The target is a sulfotransferase family protein from Roseobacteraceae, possibly a single domain of it; enzymes of this family transfer sulfuryl groups to acceptor molecules. The binder is a single-chain miniprotein of 63 residues. The complexes described here are predicted structures and every ranking is inferred from them; nothing has been measured.

The target sequence is: MAKHGILRNGTRALALKGVPRLVSLVTGIERSAISKPILHGWLELEGPDPEVWDGPIFIHVPKAAGSSVLRTGVKYTLGHKPVRYYLRHKPADRAMPATFAIARDPMDRFVSAFYYLKGGGSTGQDRRWSQRNIAPDMTHNDFAEHLESHPRLLRQMHFRPQAYMLKDDAGKIAVDRILKFEMLDTDWPPFARVHGLVEDLPRVNVGSRGSRVRPETSDRTKEIIARLYAEDFTILGYAPPA

The starting binder sequence is: MDFSDDYNDYYFREYSRRLKKGFDFFRDFLDENGLSGVLTDDEIKDVVDPYLYAWFNDSLDEL

The predicted pose of the binder on its target:
Amino acid sequence: MAKHGILRNGTRALALKGVPRLVSLVTGIERSAISKPILHGWLELEGPDPEVWDGPIFIHVPKAAGSSVLRTGVKYTLGHKPVRYYLRHKPADRAMPATFAIARDPMDRFVSAFYYLKGGGSTGQDRRWSQRNIAPDMTHNDFAEHLESHPRLLRQMHFRPQAYMLKDDAGKIAVDRILKFEMLDTDWPPFARVHGLVEDLPRVNVGSRGSRVRPETSDRTKEIIARLYAEDFTILGYAPPA
Amino acid sequence: MDFSDDYNDYYFREYSRRLKKGFDFFRDFLDENGLSGVLTDDEIKDVVDPYLYAWFNDSLDEL
């Protein structure tokens, strides 16, 4: 099979390095270093099923009412792919359908994400991530300090800034309608009517598993979150925490 | 695949399609490198699934 010459040549070079390559495939420690050129390259080129261009497309920002929205008849969302994914893959002979997202106060979203993951999340991968990154007695105040010291953790989908999901390649907001979580009672019904969606958003528990006790957010946490999520506060029109 | 609040029918069709392609790609890679049969089908899925999860979360760089 010579379907992908570059990938084949790359994997051939890795194979010639011998037994450690097989061990890393099994152990997973070097799995991404070996399998990434093969799987990542293909996955990046793969566009969505063309049905998606019928729209509307939901740009699903985690921890901002996504489960409620999915129960309204919204069909087209690819987990947490950002709007730029769809823009890159839209056929030239098709108009971009309506796109929408729900945004949320970045401080409230951070707290919701932390306690959702501390409670084990909703998938096996959430649970494994939580076990590696959240100690059982950790609070969101402790985790804010941890994020500040380990900024790579901001790449985890629940902690990643909302702006990442909403911008095109030029850094400009490229979602047609962004509704605020805090205004959904007012703003969702007329939006849903335009798009043939269910007007009543179901009240769905969107976050908390396992943890019900939350200390107050410290001034230090407010400072950290205002800094780490500064773009979200600015481009989505939320006031930073005082 | 978990039926969490974050997923619907379109998502699962896309996941299934990509799982099959990713499985076939990685199996072909093993075959081309003299590693046929070294991993079971379930073990091949275990290699592929984290990439799909990361892809749907736009997180391939985390791997």

The site on the target combines three kinds of surface. A helical stretch offers the hydrophobic and aromatic residues I38, L39, W42 and L43. Beside it lies an acidic patch, E46, D49 and E51. Basic residues, R71, K81, R155 and R160, are spread around the rest. In the starting model, helix 1 of the binder sets R13, R17 and K21 against the acids and F25 against W42. Helix 2 brings Y51, L52 and W55 to the hydrophobic stretch, and the terminal loops place D5, D58 and E62 near target arginines and lysine. This sequence is the first parent sequence.

The first step combines P50L/D58G/S59N. The variant's predicted engagement with the target likely fades. In the parent sequence, D58, in the loop after helix 2, forms a salt bridge with target K81 and meets P82 and Y164. G58 keeps only backbone hydrogen bonds, to H80 and Y164. N59 touches the target lightly, as S59 does, and position 50 has little contact either way. The binder also shifts, and N8 loses its hydrogen bonds to the backbone of V74 and K75. The lost charge at 58 may contribute, but the three substitutions are not separated here. The parent sequence is unchanged.

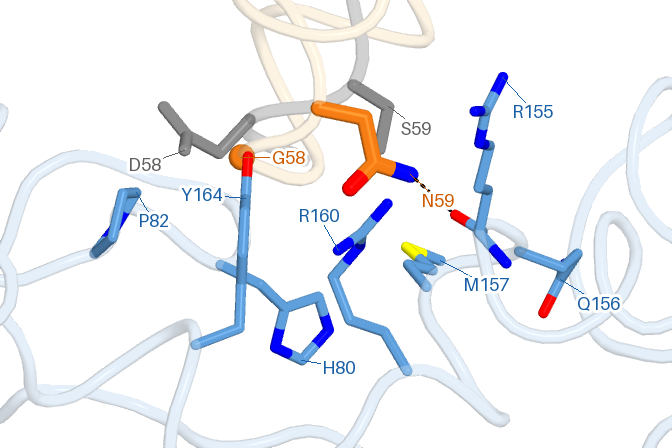
Close-up of D58G and S59N, with the old side chains in gray, the new ones in orange and target residues including H80, R155, R160 and Y164 in blue. Here and below, any dashes link polar atoms that lie close in one sampled model; some don't hold up in repeat predictions, and the text doesn't count them.

The second step is Y10E/R18A/Y51R. The predicted interface is plausibly far less stable, and the parent sequence stays. Before the change, Y10 on helix 1 reaches D49, V52, Y76 and L78, R18 lies against W42 and E46, and Y51 on helix 2 sits among S35, K36 and L39. The model finds no reliable placement for the variant, so its new contacts cannot be read. E10 would bring negative charge towards D49 and R51 positive charge towards K36, which plausibly hurts, though no single substitution can be blamed.

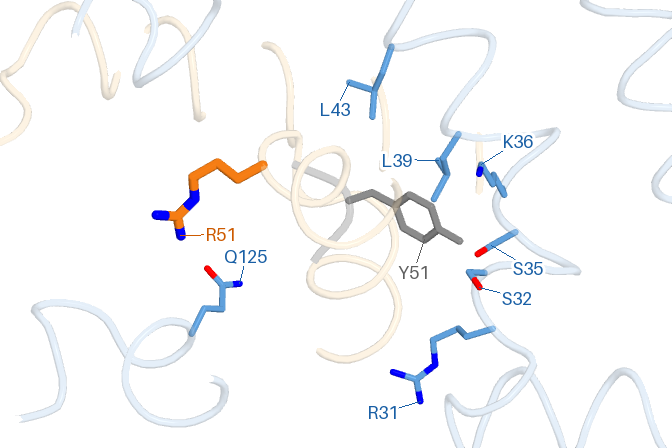
Close-up of Y51R, laid onto the earlier design's pose, with target residues S35, K36, L39 and L43.

The third step is F25H/L39E/W55M. Against the parent sequence, this variant is predicted to bind much more weakly, and it is not carried forward. F25 normally lies against W42, while W55 on helix 2 contacts L43, K81 and Y85 and hydrogen-bonds to the backbone of L43. L39, in the loop between the helices, has no steady target contact. The variant again lacks a dependable modelled pose. Loss of aromatic surface at 25 and 55 is one possible reason, but the substitutions act together.

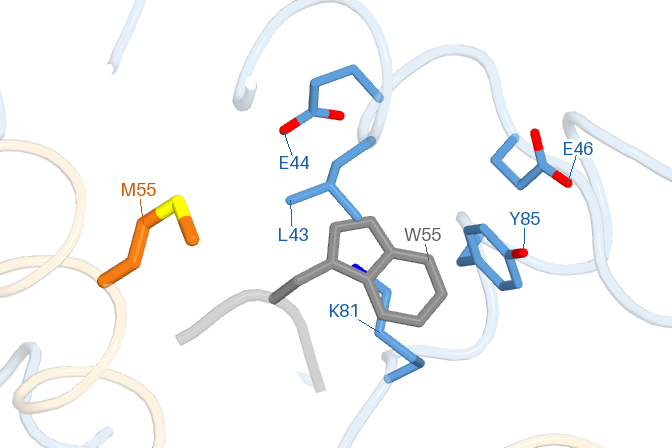
Close-up of W55M, laid onto the earlier design's pose, with target residues L43, E44, K81 and Y85.

The fourth step is the single substitution L35N. After it, the predicted affinity for the target is about the same, and the parent sequence is retained. L35, in the loop after helix 1, has no steady partner on the target; N35 rests against T27. The binder shifts, so that F29 and N33 meet I29, while R18 loses W42 and L60 loses L43. These gains and losses appear to offset one another.

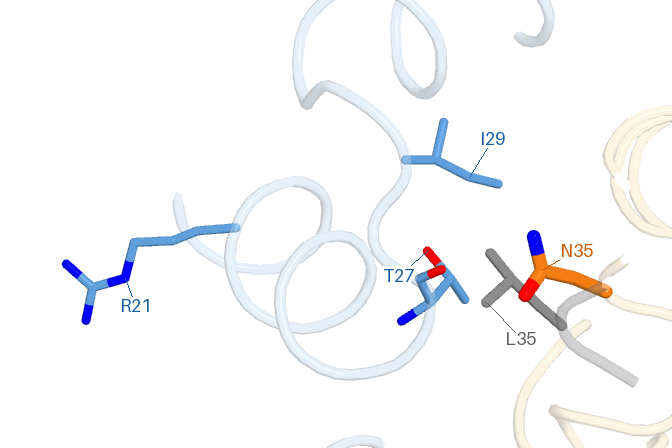
Close-up of L35N, with target residues R21, T27 and I29.

The fifth step takes S59N alone. Under this substitution, the predicted affinity moves downward, and the parent sequence stays in place. Position 59, in the C-terminal loop, touches R160 only lightly as serine, and the asparagine adds an equally light contact with R155. The visible losses are elsewhere: R18 and K21 on helix 1 both come away from W42. The larger side chain may nudge the binder out of register, but the local contacts alone do not explain the result.

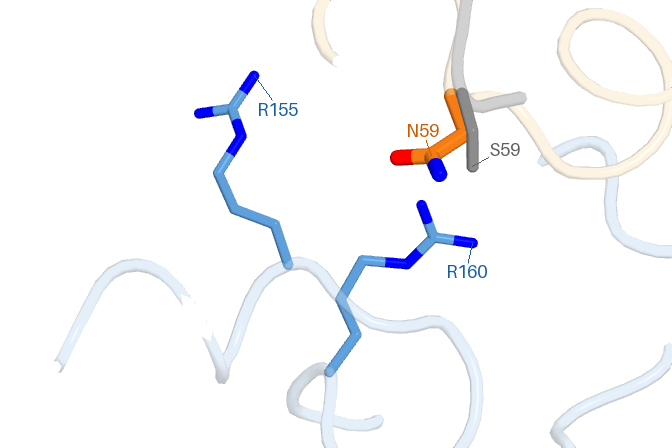
Close-up of S59N, with target residues R155 and R160.

The sixth step is W55L/D58E/L60K. The variant's predicted engagement with the target likely fades, and by a large margin, so the parent sequence is kept. W55 and L60 both contact L43 in the parent sequence, and D58 pairs with K81. None of the replacements can be placed with confidence. Leucine is smaller than tryptophan and not aromatic, and K60 puts a charge where the parent sequence has a hydrophobic contact; either could matter, and the step does not tell them apart.

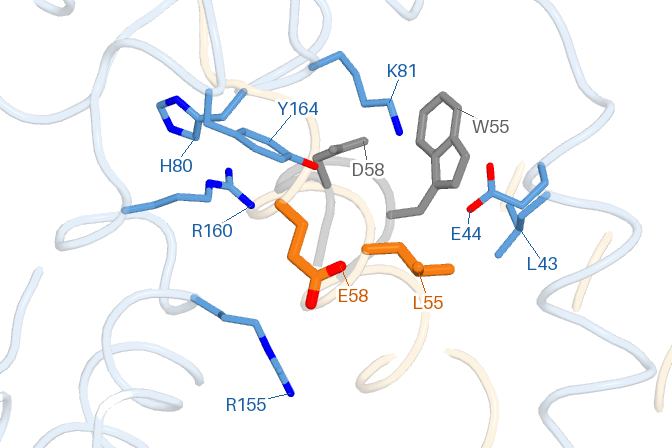
Close-up of W55L and D58E, laid onto the earlier design's pose, with target residues L43, K81, R160 and Y164.

The seventh step isolates D58G. The predicted interface is plausibly less stable than before, and the substitution is not kept. Glycine has no side chain to pair with K81 or to meet P82, and only a backbone hydrogen bond to Y164 remains. At the other end, S4 gains a hydrogen bond to R71 and Y7 meets L70 and L78, but N8 loses its two hydrogen bonds. The simplest inference is that the missing negative charge costs more than these gains return.

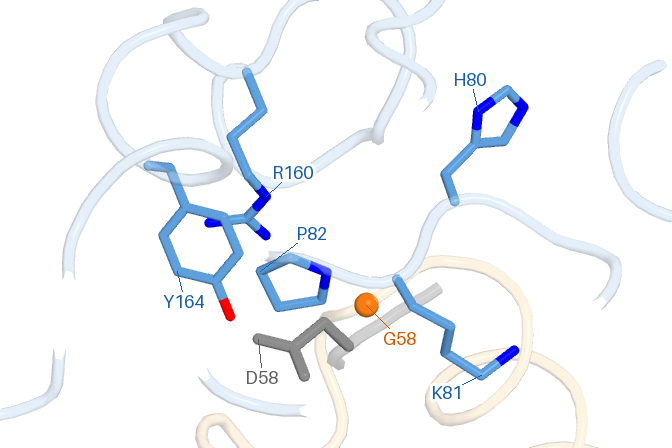
Close-up of D58G, with target residues H80, K81, P82, R160 and Y164.

The eighth step is S4M. Compared with the parent sequence, the variant is predicted to bind about equally well, and the parent sequence does not change. S4, in the N-terminal loop, has no steady target contact, whereas M4 lies against R71. K21 also gains contact with E46. The added contact at this edge seems to be worth little.

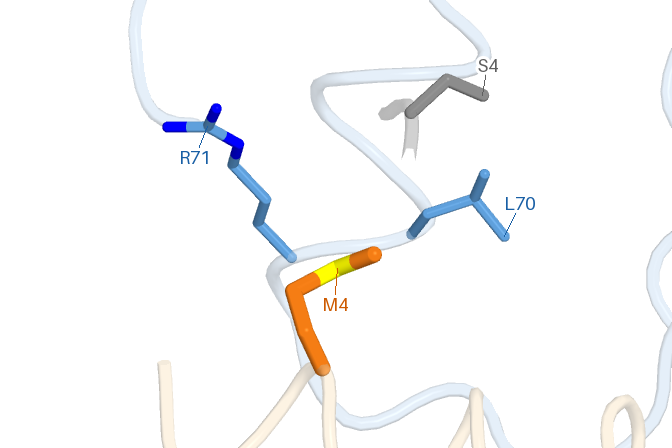
Close-up of S4M, with the old binder laid onto the new pose and target residues L70 and R71.

The ninth step is N8S/E14M/F29V. After it, the predicted affinity is about the same, and the parent sequence carries on. S8 loses the hydrogen bonds that N8 makes to the backbone of V74 and K75. M14 loses the one E14 makes to the backbone of D49, but also removes a negative charge close to that acid. V29 still contacts I38. R17 gains a salt bridge with D49, which may help to balance the losses.

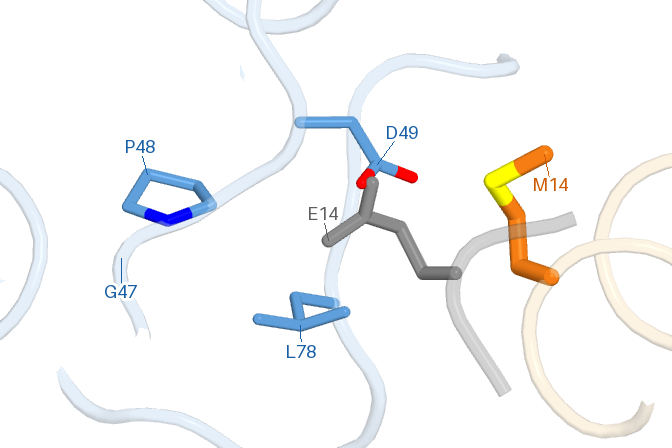
Close-up of E14M, with target residues G47, P48, D49 and L78.

The tenth step is L39N, alone. Under this substitution, the predicted affinity moves sharply downward, and the parent sequence remains. L39 has no steady contact with the target, so the interface does not explain the loss, and the variant has no trustworthy pose to examine. A polar side chain in place of a hydrophobic one may instead disturb the binder's own packing.

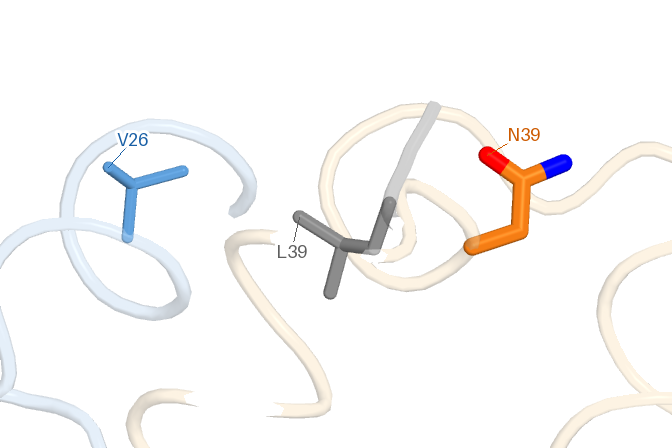
Close-up of L39N, laid onto the earlier design's pose, with target residue V26.

The eleventh step is F25Y/D58N/E62N. The variant's predicted engagement with the target likely remains steady, and the parent sequence is unaltered. Y25 keeps the aromatic contact with W42 and adds I38. N58 gives up the salt bridge with K81 but hydrogen-bonds to the backbone of H80, while N62 loses the salt bridge that E62 forms with R155. The retained ring and the new polar contact may offset the lost charges.

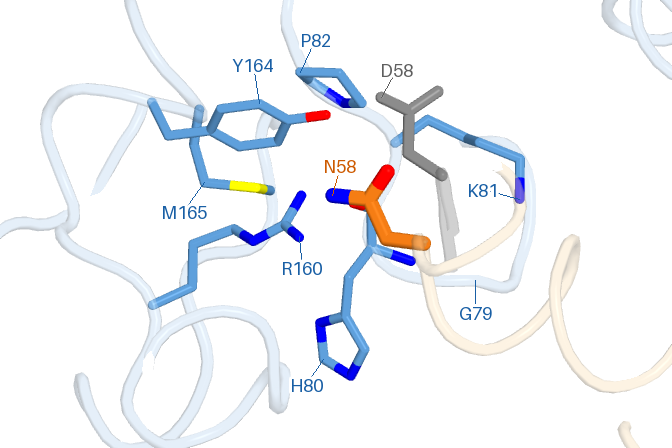
Close-up of D58N, with target residues H80, K81, P82, R160 and Y164.

The twelfth step is N8Y/L52W/W55D. The predicted interface is plausibly far less stable, and the parent sequence is kept. L52 and W55 both contact L43 from helix 2, and N8 holds the backbone of V74 and K75. The variant settles into no dependable pose. An acidic D55 facing hydrophobic L43 is a plausible problem, although the bulkier residues at 8 and 52 may share the cost.

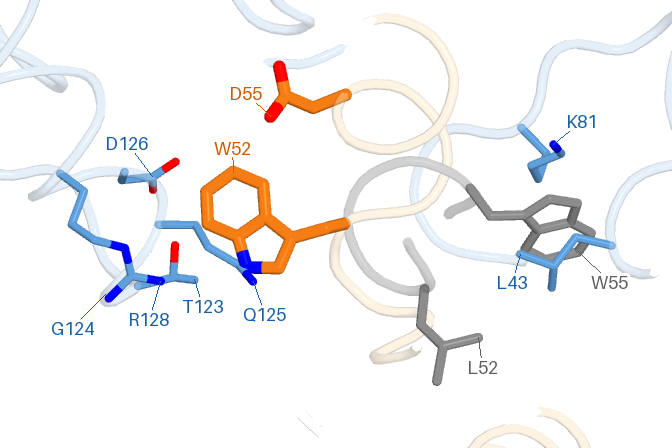
Close-up of L52W and W55D, laid onto the earlier design's pose, with target residues L43, K81, G124 and Q125.

The thirteenth step is Y51L. Against the parent sequence, it is predicted to bind about the same, and the parent sequence stays. Y51 hydrogen-bonds to S35 and to the backbone of K36; L51 gives these up and contacts W42 instead. R18 and K21 move off W42, though K21 now meets E46. A hydrophobic contact appears to stand in for the polar ones.

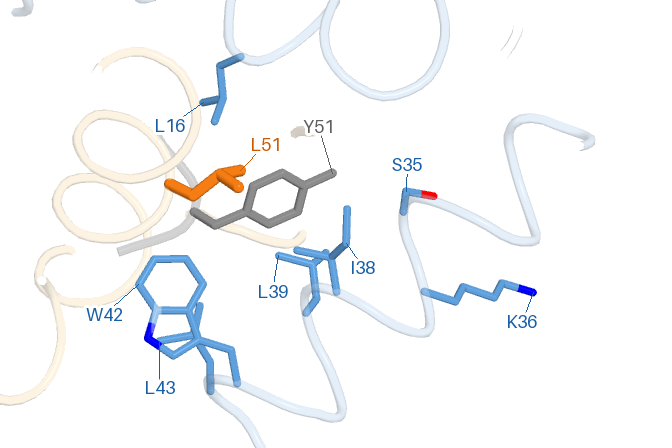
Close-up of Y51L, with target residues S35, K36, L39, W42 and L43.

The fourteenth step is L52T. After it, the predicted affinity for the target is higher, and T52 becomes part of the parent sequence. L52 contacts L43; T52 has no steady target contact. The binder shifts, and at the N-terminal end D6 forms a salt bridge with R71 and touches L70, while Y7 hydrogen-bonds to H60. Y51 loses its hydrogen bond to S35. The new charge pairing may account for the gain, which comes from the shift and not from threonine's own contacts.

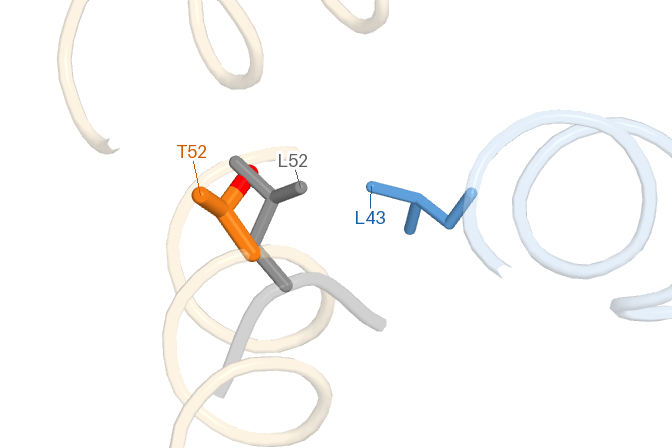
Close-up of L52T, with target residue L43.

The fifteenth step, built on T52, is N8S/F29Y/D58G. Under these substitutions, the predicted affinity moves strongly downward, and the T52 parent sequence is retained. N8 holds the backbone of V74 and K75, F29 lies against L14 and I38, and D58 pairs with K81. No reliable pose emerges. Loss of the charge at 58 is consistent with the result, but the shares of the other two remain unknown.

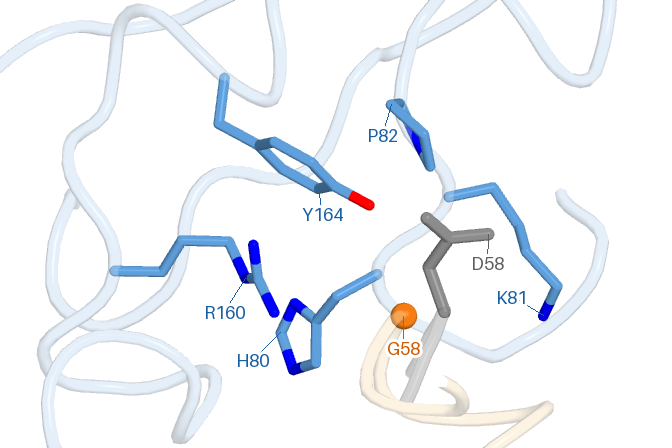
Close-up of D58G, with target residues H80, K81, P82, R160 and Y164.

The sixteenth step is D2E/F26Y/P50L. The variant's predicted engagement with the target likely intensifies, and all three substitutions join T52 in the parent sequence. D2 has no steady contact, whereas E2 meets T123 and hydrogen-bonds to the backbone of G124. On helix 1, F26 contacts L14; Y26 instead hydrogen-bonds to S35 and touches L39. L50 makes no steady contact. The new polar contacts at 2 and 26 may underlie the gain, but the trio is not separated.

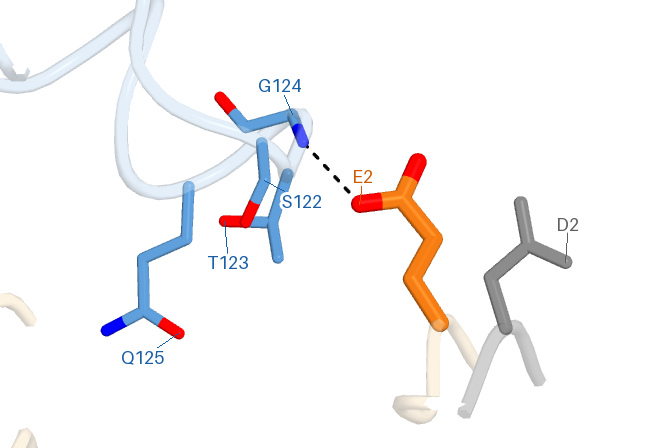
Close-up of D2E, with target residues S122, T123, G124 and Q125.

The seventeenth step is V47I. The predicted interface is plausibly as stable as before, and V47 is kept. Both side chains, on helix 2, graze L39. Y7 gains contact with H60 and V38 loses V23. One small hydrophobic residue replaces another, so little change is unsurprising.

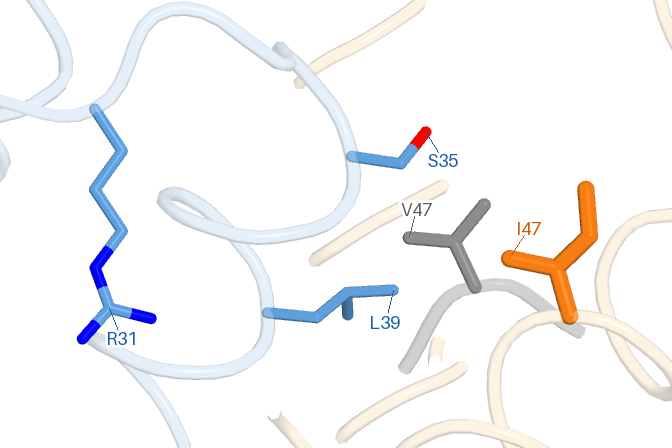
Close-up of V47I, with target residues R31, S35 and L39.

The eighteenth step is N8S/Y53V/E62L. Against the parent sequence, the variant is predicted to bind about the same, and the parent sequence stands. S8 keeps a hydrogen bond to the backbone of K75 but loses the one to V74. V53 still brushes Q125, and L62 gives up a hydrogen bond to Q125. D58 regains its salt bridge with K81, which may help to compensate.

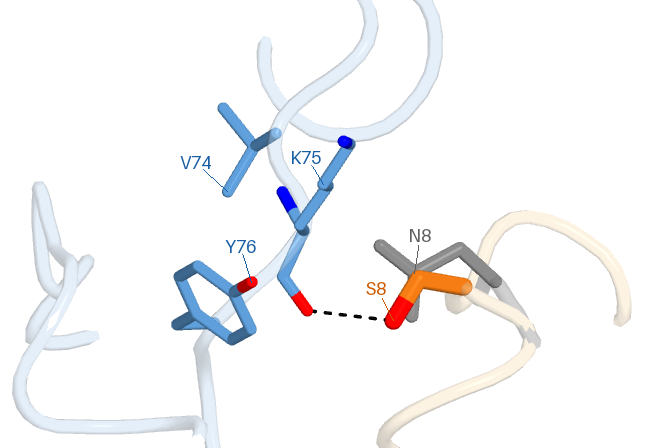
Close-up of N8S, with target residues V74, K75 and Y76.

The best sequence overall therefore carries D2E, F26Y, P50L and L52T, and is predicted to bind far better than the starting sequence: MEFSDDYNDYYFREYSRRLKKGFDFYRDFLDENGLSGVLTDDEIKDVVDLYTYAWFNDSLDEL

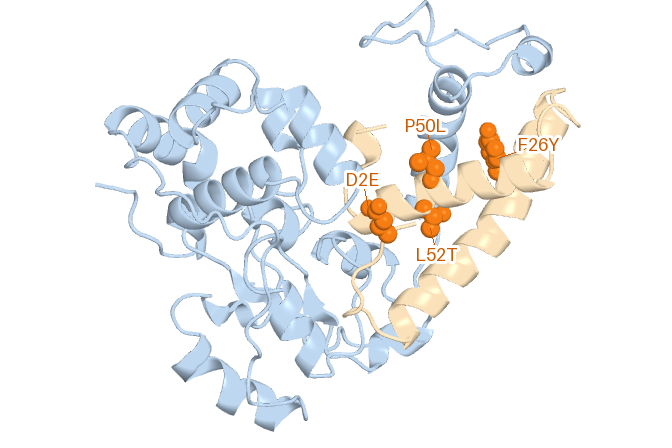
The whole final complex, with the target in pale blue, the binder in pale orange and the side chains that differ from the start as orange spheres.

Taken together, the predictions favor a binder whose chemistry follows the three surfaces of the site. Against the acids E46 and E51, the final model keeps basic R17, K21 and R13, with R18 spanning W42 and E46; only R18 is ever replaced, within a failing group, so its own value is untested. Against W42 and L43, aromatic side chains at 25 and 55 look preferable. Tyrosine is tolerated at 25, whereas histidine there, and methionine, leucine or aspartate at 55, appear only in groups that fail. Near K81 and R160, an acid at 58 is favored: glycine alone weakens the prediction, although asparagine is tolerated in company.

Two further positions matter without strong contacts of their own. Leucine is best kept at 39, and serine is preferred to asparagine at 59. At 52, threonine is favored over leucine, while tryptophan occurs only in a failing group. E2 and Y26 supply useful-looking polar contacts, but their credit is shared with L50. Positions 4, 35 and 47 tolerate the single substitutions tried, as does 51 with leucine. What the predictions advise against is removing the negative charge at 58, placing a polar side chain at 39 and, with less certainty, giving up the tryptophan at 55.